Interviewer: The target is the bacterial mitomycin resistance protein: MNPAKVDRKHLLHLTDLPNVGPACEKDLQRIGIRVAAQLRGRDAYDMYAQLCLRTGVLHDPCVIDVFLSITRFMQGEAPRPWWAFSAERKATLASEAPLSLG

The starting nanobody, numbered sequentially, is: QVQLVETGGGLVQPGGSLRLSCTASGFTIRDSILNWVRQAPGKGLEWLSSIVGITGRALYADSVKGRFTISRDNAKNTLYLQMNSLQPDDTAVYFCAKNSGYRGPGEFDYWGQGTQVTVSS

Predicted starting complex, target first:
């Protein structure tokens, strides 16, 4: 859904999440996410790795940006477009350090 | 030309440790999914672990969780498997393998020659 149209009180389908369309919904289902509540406590980089391993192919890194947008939204942040996360993702991947939770 | 070369196998006593290496050429491990797979005598192939090169995130088979650690060094284009608490049933030829990219999960198009690991008292 376009982030500007997201209503936190009406998350009935995965496609009600910011930046999630039918293709992303199928990807989330492939990694065992069927409802928005299952995103709580999930890590976007782990989700991306699971998707790659489940499908056997390396997906476009902007998929990480979508996964960041929905996990942050479920943590309470305002819905934002996926490209707002690209700089953070690129910095994290460039460091090759363990992903910080701190 | 794609190549994978395993090293670091050998004979070790039960409870011991080994580190296997897999040097890749002809492709960049950062842009790949890499795997460790083993074949015990008279048995089929057993998937052990996979790593997504770009994130460094990994998955493990239940049989090796907590004992084995997959890692990679993108600068050296090298994949590793640290094996701790080795037991006799870990005796096998260990292979590194690269995902095909379009044949689905568990479909590997390039394999190393394998390295023998023997755990014996």

Designer: All structures and binding outcomes here are computed predictions, not measurements.

Interviewer: How does the binder edit Arg57Tyr, in CDR2, fare?

Designer: It ranks lower than the start. Arg57 forms salt bridges with target Asp43 and Asp46 and lies against Tyr45, Ala49 and Leu99. Tyrosine yields no reliable pose, probably because it lacks the positive charge.

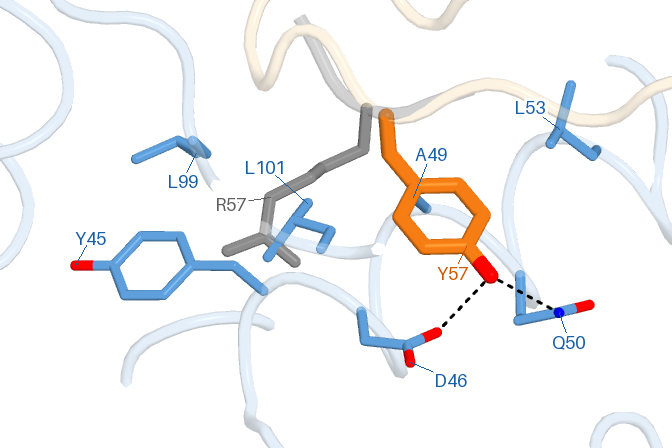
Arg57Tyr, with the old side chain gray, the new one orange, and target residues including Tyr45, Asp46 and Ala49 blue. Throughout, dashed lines are the polar contacts of just the one model drawn; the description keeps to bonds found in a majority of the models.

Interviewer: What about Pro105Gly, in CDR3?

Designer: Predicted binding is essentially unchanged, so proline stays. It rests against target Arg54 and Thr55, while glycine makes no lasting contact, suggesting those interactions contribute little.

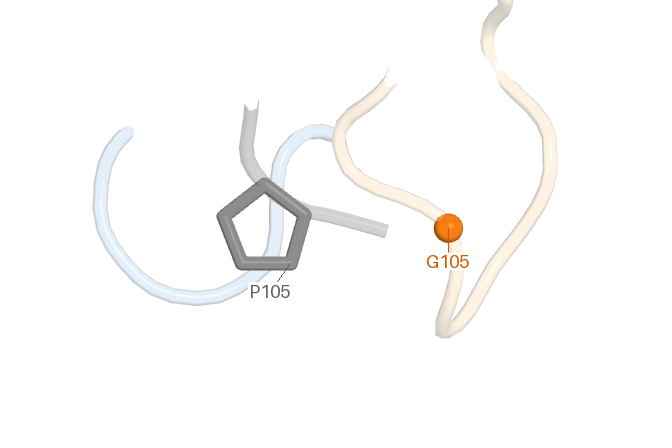
Pro105Gly, with the old binder laid onto the new pose.

Interviewer: And Arg57Glu?

Designer: A large predicted loss, with no dependable pose. Glutamate puts a negative charge where arginine pairs with the target's aspartates, so repulsion probably compounds the loss of the salt bridges.

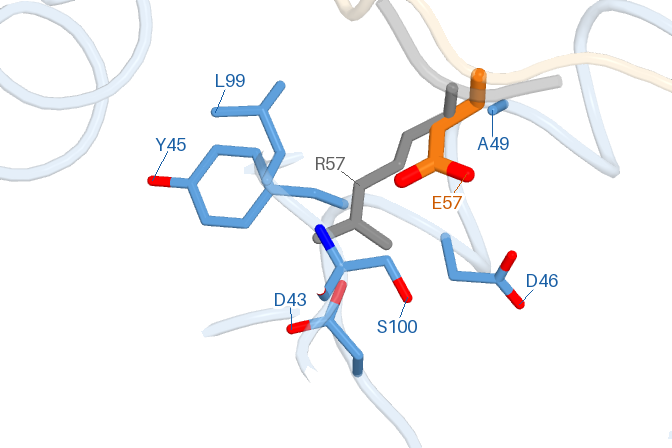
Arg57Glu with target Asp43, Tyr45 and Asp46.

Interviewer: What does Thr55Val do in CDR2?

Designer: It ranks higher and becomes the running best. Threonine contacts target Tyr48; valine also reaches Ala49. Replacing a hydroxyl with a methyl at similar size appears to suit this nonpolar helix surface.

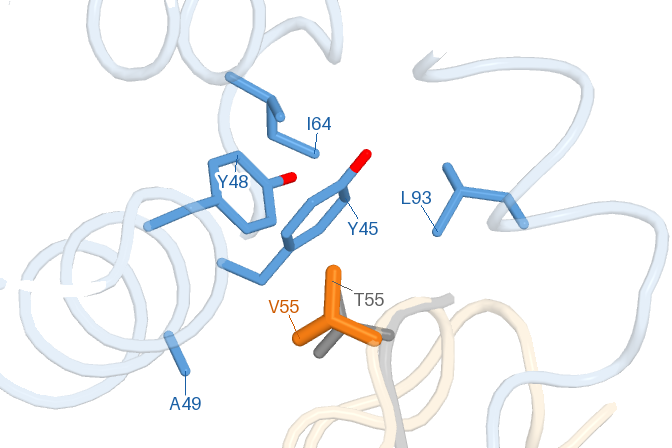
Thr55Val with target Tyr48, Ala49 and Leu93.

Interviewer: How about Val55Leu/Asn99Asp?

Designer: It scores far below the running best and has no convincing pose. Leucine may be too long for valine's place against target Tyr48 and Ala49. But CDR3's Asn99, which grazes target Gly56, changes too, so the cause is uncertain.

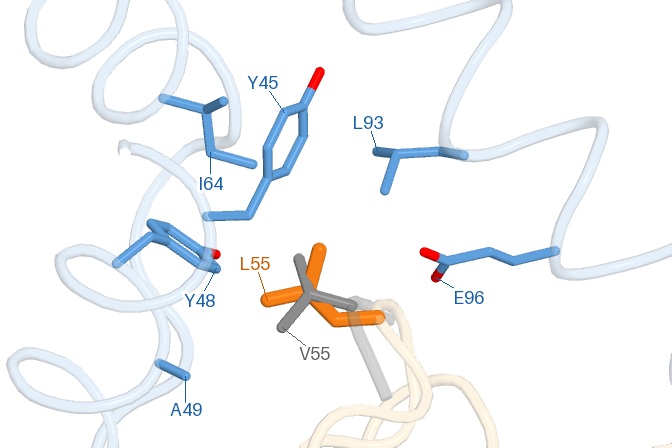
Val55Leu with target Tyr48, Ala49 and Ile64.

Interviewer: And Gly56Asn, in the binder's CDR2?

Designer: Predicted binding is reduced. Glycine has no stable contact, whereas asparagine hydrogen-bonds to the backbone of target Ala97 and meets Leu99. Those additions don't explain the loss; perhaps the loop needs glycine's backbone freedom.

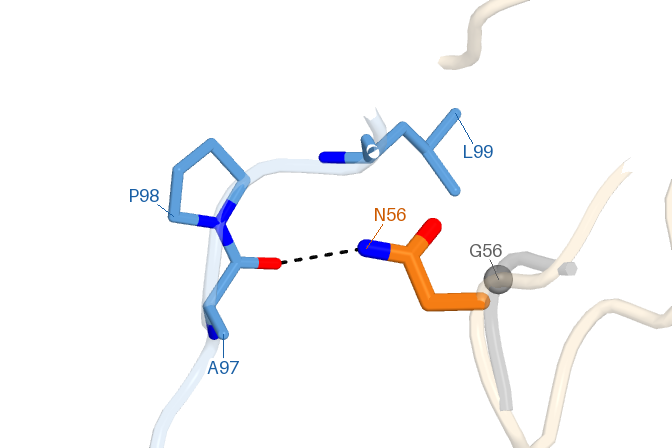
Gly56Asn with target Ala97, Pro98 and Leu99.

Interviewer: What happens with Ser32Ala/Ile54Leu?

Designer: A predicted gain, and both edits carry forward. In CDR2, Leu54 keeps isoleucine's contacts with target Tyr48 and Leu93 and adds Pro61. CDR1's position 32 only brushes target Leu58 either way. Fuller hydrophobic packing is plausible, though neither edit is isolated.

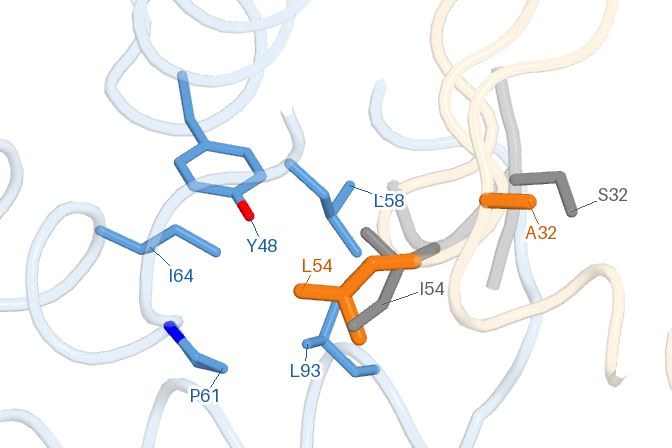
Ser32Ala/Ile54Leu with target Tyr48, Leu58, Pro61 and Leu93.

Interviewer: And Val55Tyr?

Designer: This candidate ranks far lower. Valine nestles against target Tyr48, Ala49 and Leu93, while tyrosine gives no reliable pose. Its ring probably exceeds the available space, consistent with the earlier leucine candidate.

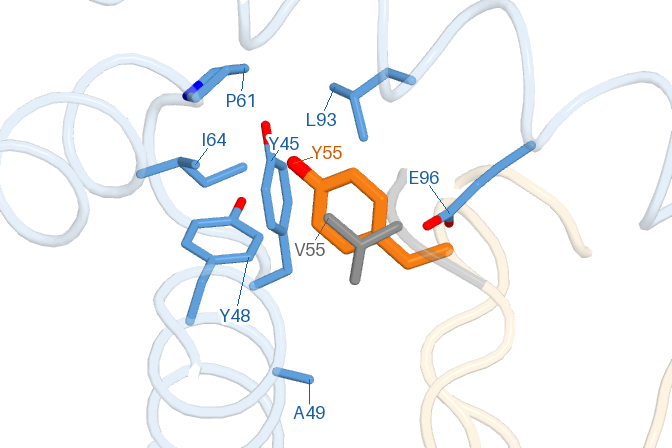
Val55Tyr with target Tyr48, Ala49 and Leu93.

Interviewer: How does Ile33Thr/Gly104Ser compare?

Designer: It is predicted to bind much worse. CDR1's Ile33 sits against target Cys52, Val57 and Leu58; threonine merely skims Leu53 and Leu58. CDR3's position 104 has marginal contact before and after. Lost hydrophobic packing seems the likelier cause, though either edit could contribute.

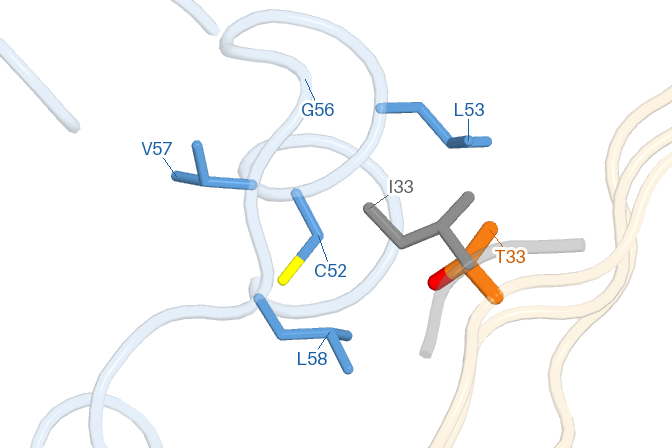
Ile33Thr with target Cys52, Leu53, Val57 and Leu58.

Interviewer: What about Ala32Ile/Ile33Tyr?

Designer: Predicted binding is sharply reduced, without a trustworthy pose. Both CDR1 side chains grow, which may crowd the target surface around Cys52, Val57 and Leu58, where Ile33 fits. Their effects can't be separated.

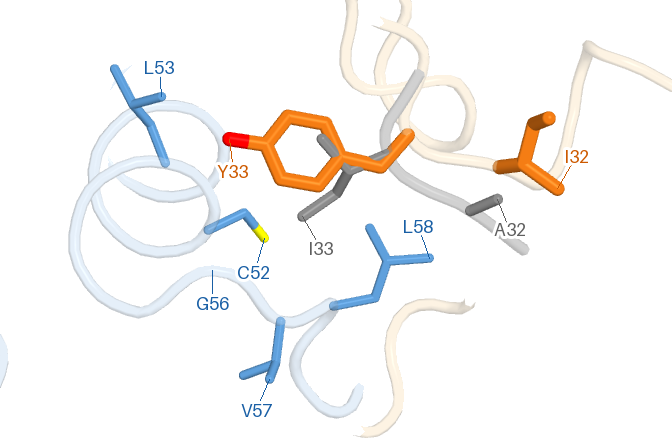
Ala32Ile/Ile33Tyr with target Cys52, Val57 and Leu58.

Interviewer: And Leu59Met/Gly104Thr?

Designer: It scores about level with the running best and isn't kept. In CDR2, methionine covers target Leu53 as leucine does. Binder Gly104 grazes target Thr55 and Gly56, and threonine just Thr55, so little changes.

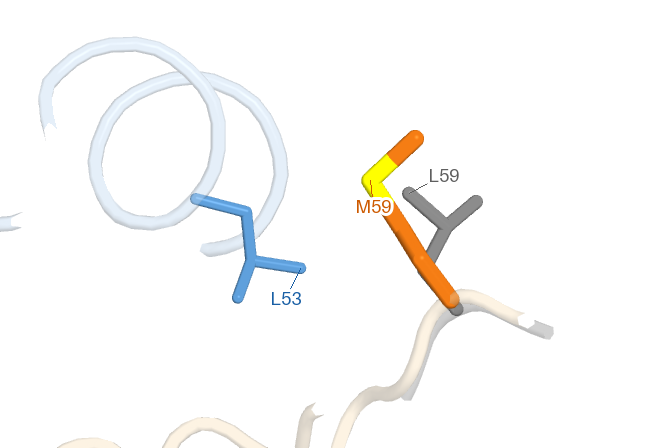
Leu59Met with target Leu53.

Interviewer: What does Gly101Asp do in CDR3?

Designer: It ranks about the same, so glycine stays. Faint contacts with target Gly56 and Val57 disappear. Elsewhere, binder Arg72 gains a salt bridge to target Glu96, and binder Asn99 a hydrogen bond to the target's Gly56 backbone, without net benefit.

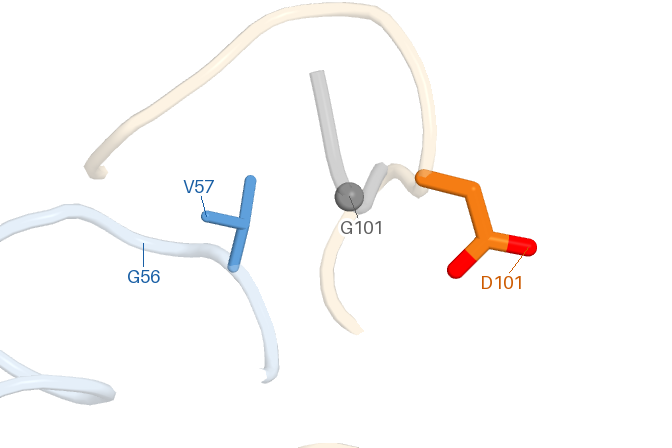
Gly101Asp with target Gly56 and Val57.

Interviewer: And Asp109Gly, also in CDR3?

Designer: Predicted binding is effectively unchanged, and the edit is dropped. Neither residue steadily touches the target. Binder Asn99 gains a hydrogen bond to the backbone of target Gly56, while binder Pro105 loses contact with that glycine.

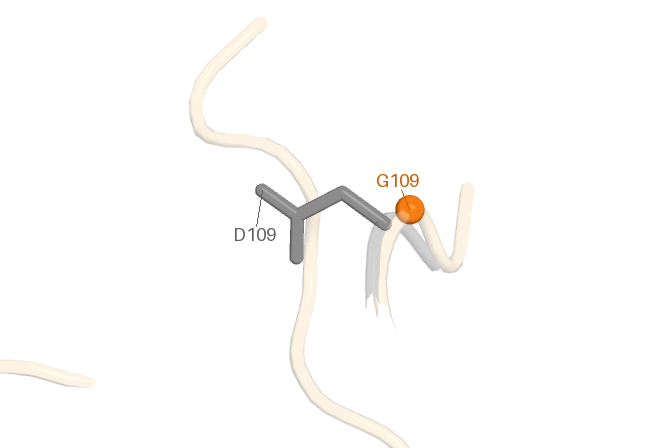
Asp109Gly, with no target residue near enough to draw.

Interviewer: How does Arg57His/Gly101Lys fare?

Designer: It scores below the running best. Histidine still lies against target Tyr45, Asp46 and Ala49, but loses the salt bridges and a hydrogen bond to Leu99's backbone. Binder Lys101 only grazes target Val57. Histidine is mostly neutral, so lost charge would fit the other Arg57 replacements, although lysine may contribute.

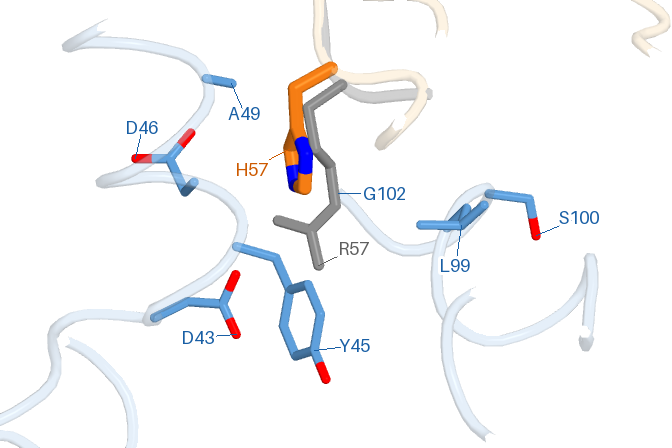
Arg57His with target Asp43, Tyr45, Asp46 and Ala49.

Interviewer: What about Leu54Val?

Designer: A predicted loss. Valine keeps target Tyr48 but no longer reaches Pro61 or Leu93, suggesting that leucine's length helps span this hydrophobic patch.

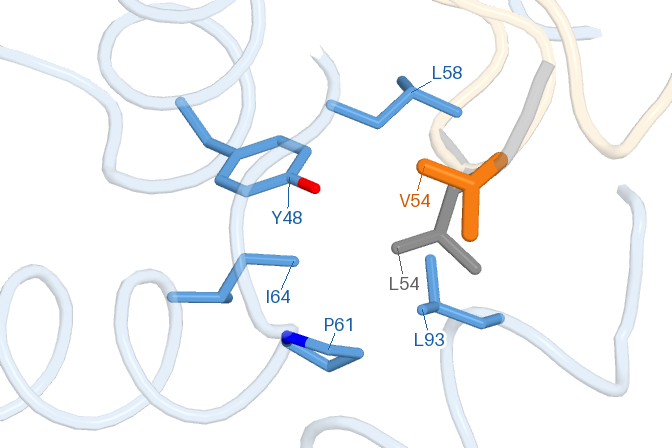
Leu54Val with target Tyr48, Pro61 and Leu93.

Interviewer: And Tyr102Asp, in CDR3?

Designer: Predicted binding is improved, making this the running best. Tyrosine brushes target Val57, and aspartate brushes Gly56 and Val57, which explains little. Elsewhere, binder Arg72 pairs with target Glu96, and binder Pro105 leaves target Gly56. That salt bridge also appears with Gly101Asp without a gain, so the reason remains unclear.

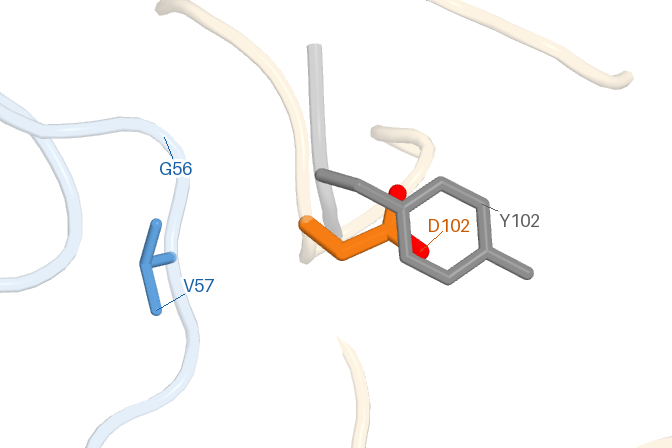
Tyr102Asp with target Gly56 and Val57.

Interviewer: What happens with Gly56Asn/Pro105Gly together?

Designer: The candidate ranks lower, and its pose shifts. Asparagine skims target Glu96 through Leu99, while glycine keeps only a trace of proline's contact with target Arg54 and Thr55. Binder Gly101 loses its backbone hydrogen bond with target Leu58. The earlier single edits point toward Gly56Asn as the likelier cause.

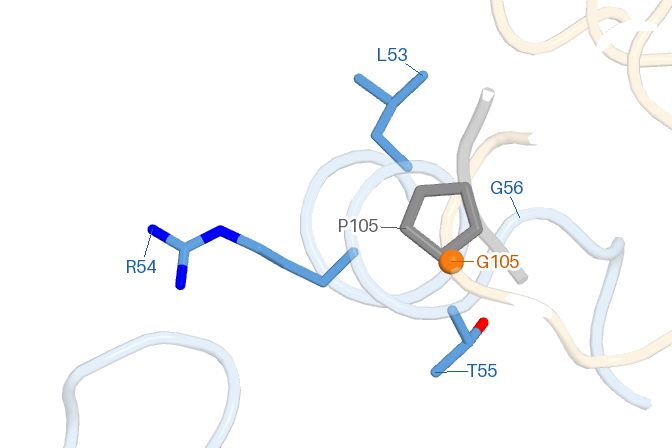
Pro105Gly with target Arg54, Thr55 and Gly56.

Interviewer: And Ser100Asp, in CDR3?

Designer: It is predicted to bind worse. Neither residue holds a target contact, so the effect seems indirect. Binder Ile33 gains target Val57, but binder Arg57 loses target Tyr45, and the backbone bond between binder Gly101 and target Leu58 disappears.

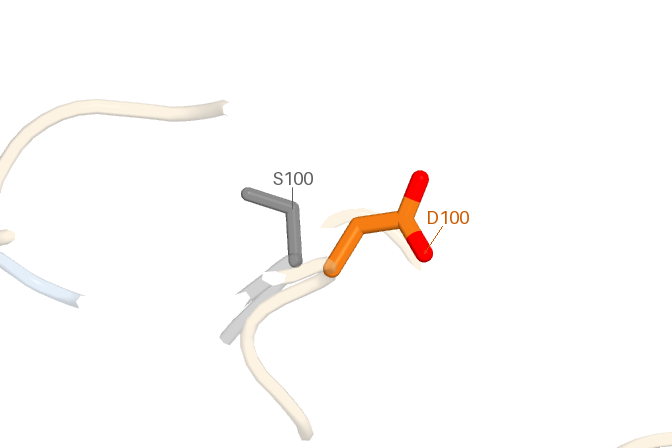
Ser100Asp, with no target residue close enough to show.

Interviewer: Which design is best overall?

Designer: The one carrying Ser32Ala/Ile54Leu/Thr55Val/Tyr102Asp, which ranks far higher than the start and has a confidently predicted interface: QVQLVETGGGLVQPGGSLRLSCTASGFTIRDAILNWVRQAPGKGLEWLSSIVGLVGRALYADSVKGRFTISRDNAKNTLYLQMNSLQPDDTAVYFCAKNSGDRGPGEFDYWGQGTQVTVSS

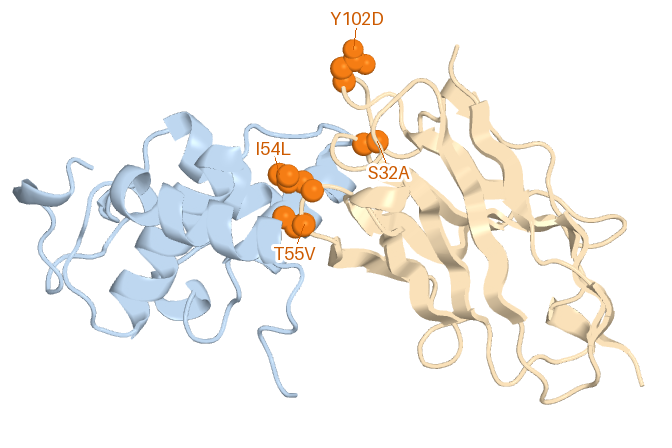
The final complex, with the target pale blue, the binder pale orange and side chains differing from the start as orange spheres.

Interviewer: What does this target want from a binder?

Designer: The predictions favor a positive charge beside closely fitted aliphatic side chains, mostly in CDR2. That means arginine at 57 for target Asp43 and Asp46, compact valine at 55 for Tyr48 and Ala49, and leucine at 54 to span Tyr48, Pro61 and Leu93. Binder Val52 and Leu59 cover target Leu53, with methionine apparently tolerated at 59, while CDR1's Ile33 covers target Cys52 and Leu58.

Around that core, the best model pairs framework Arg72 with target Glu96, and the backbone of binder Gly101 with target Leu58. Aspartate is favored at binder position 102 but not at 100, while 105 and 109 tolerate glycine.

The predictions argue against removing or reversing the binder's charge at 57, enlarging 55, shortening 54 or putting asparagine at 56. Paired edits also suggest avoiding polar or bulky residues at 33.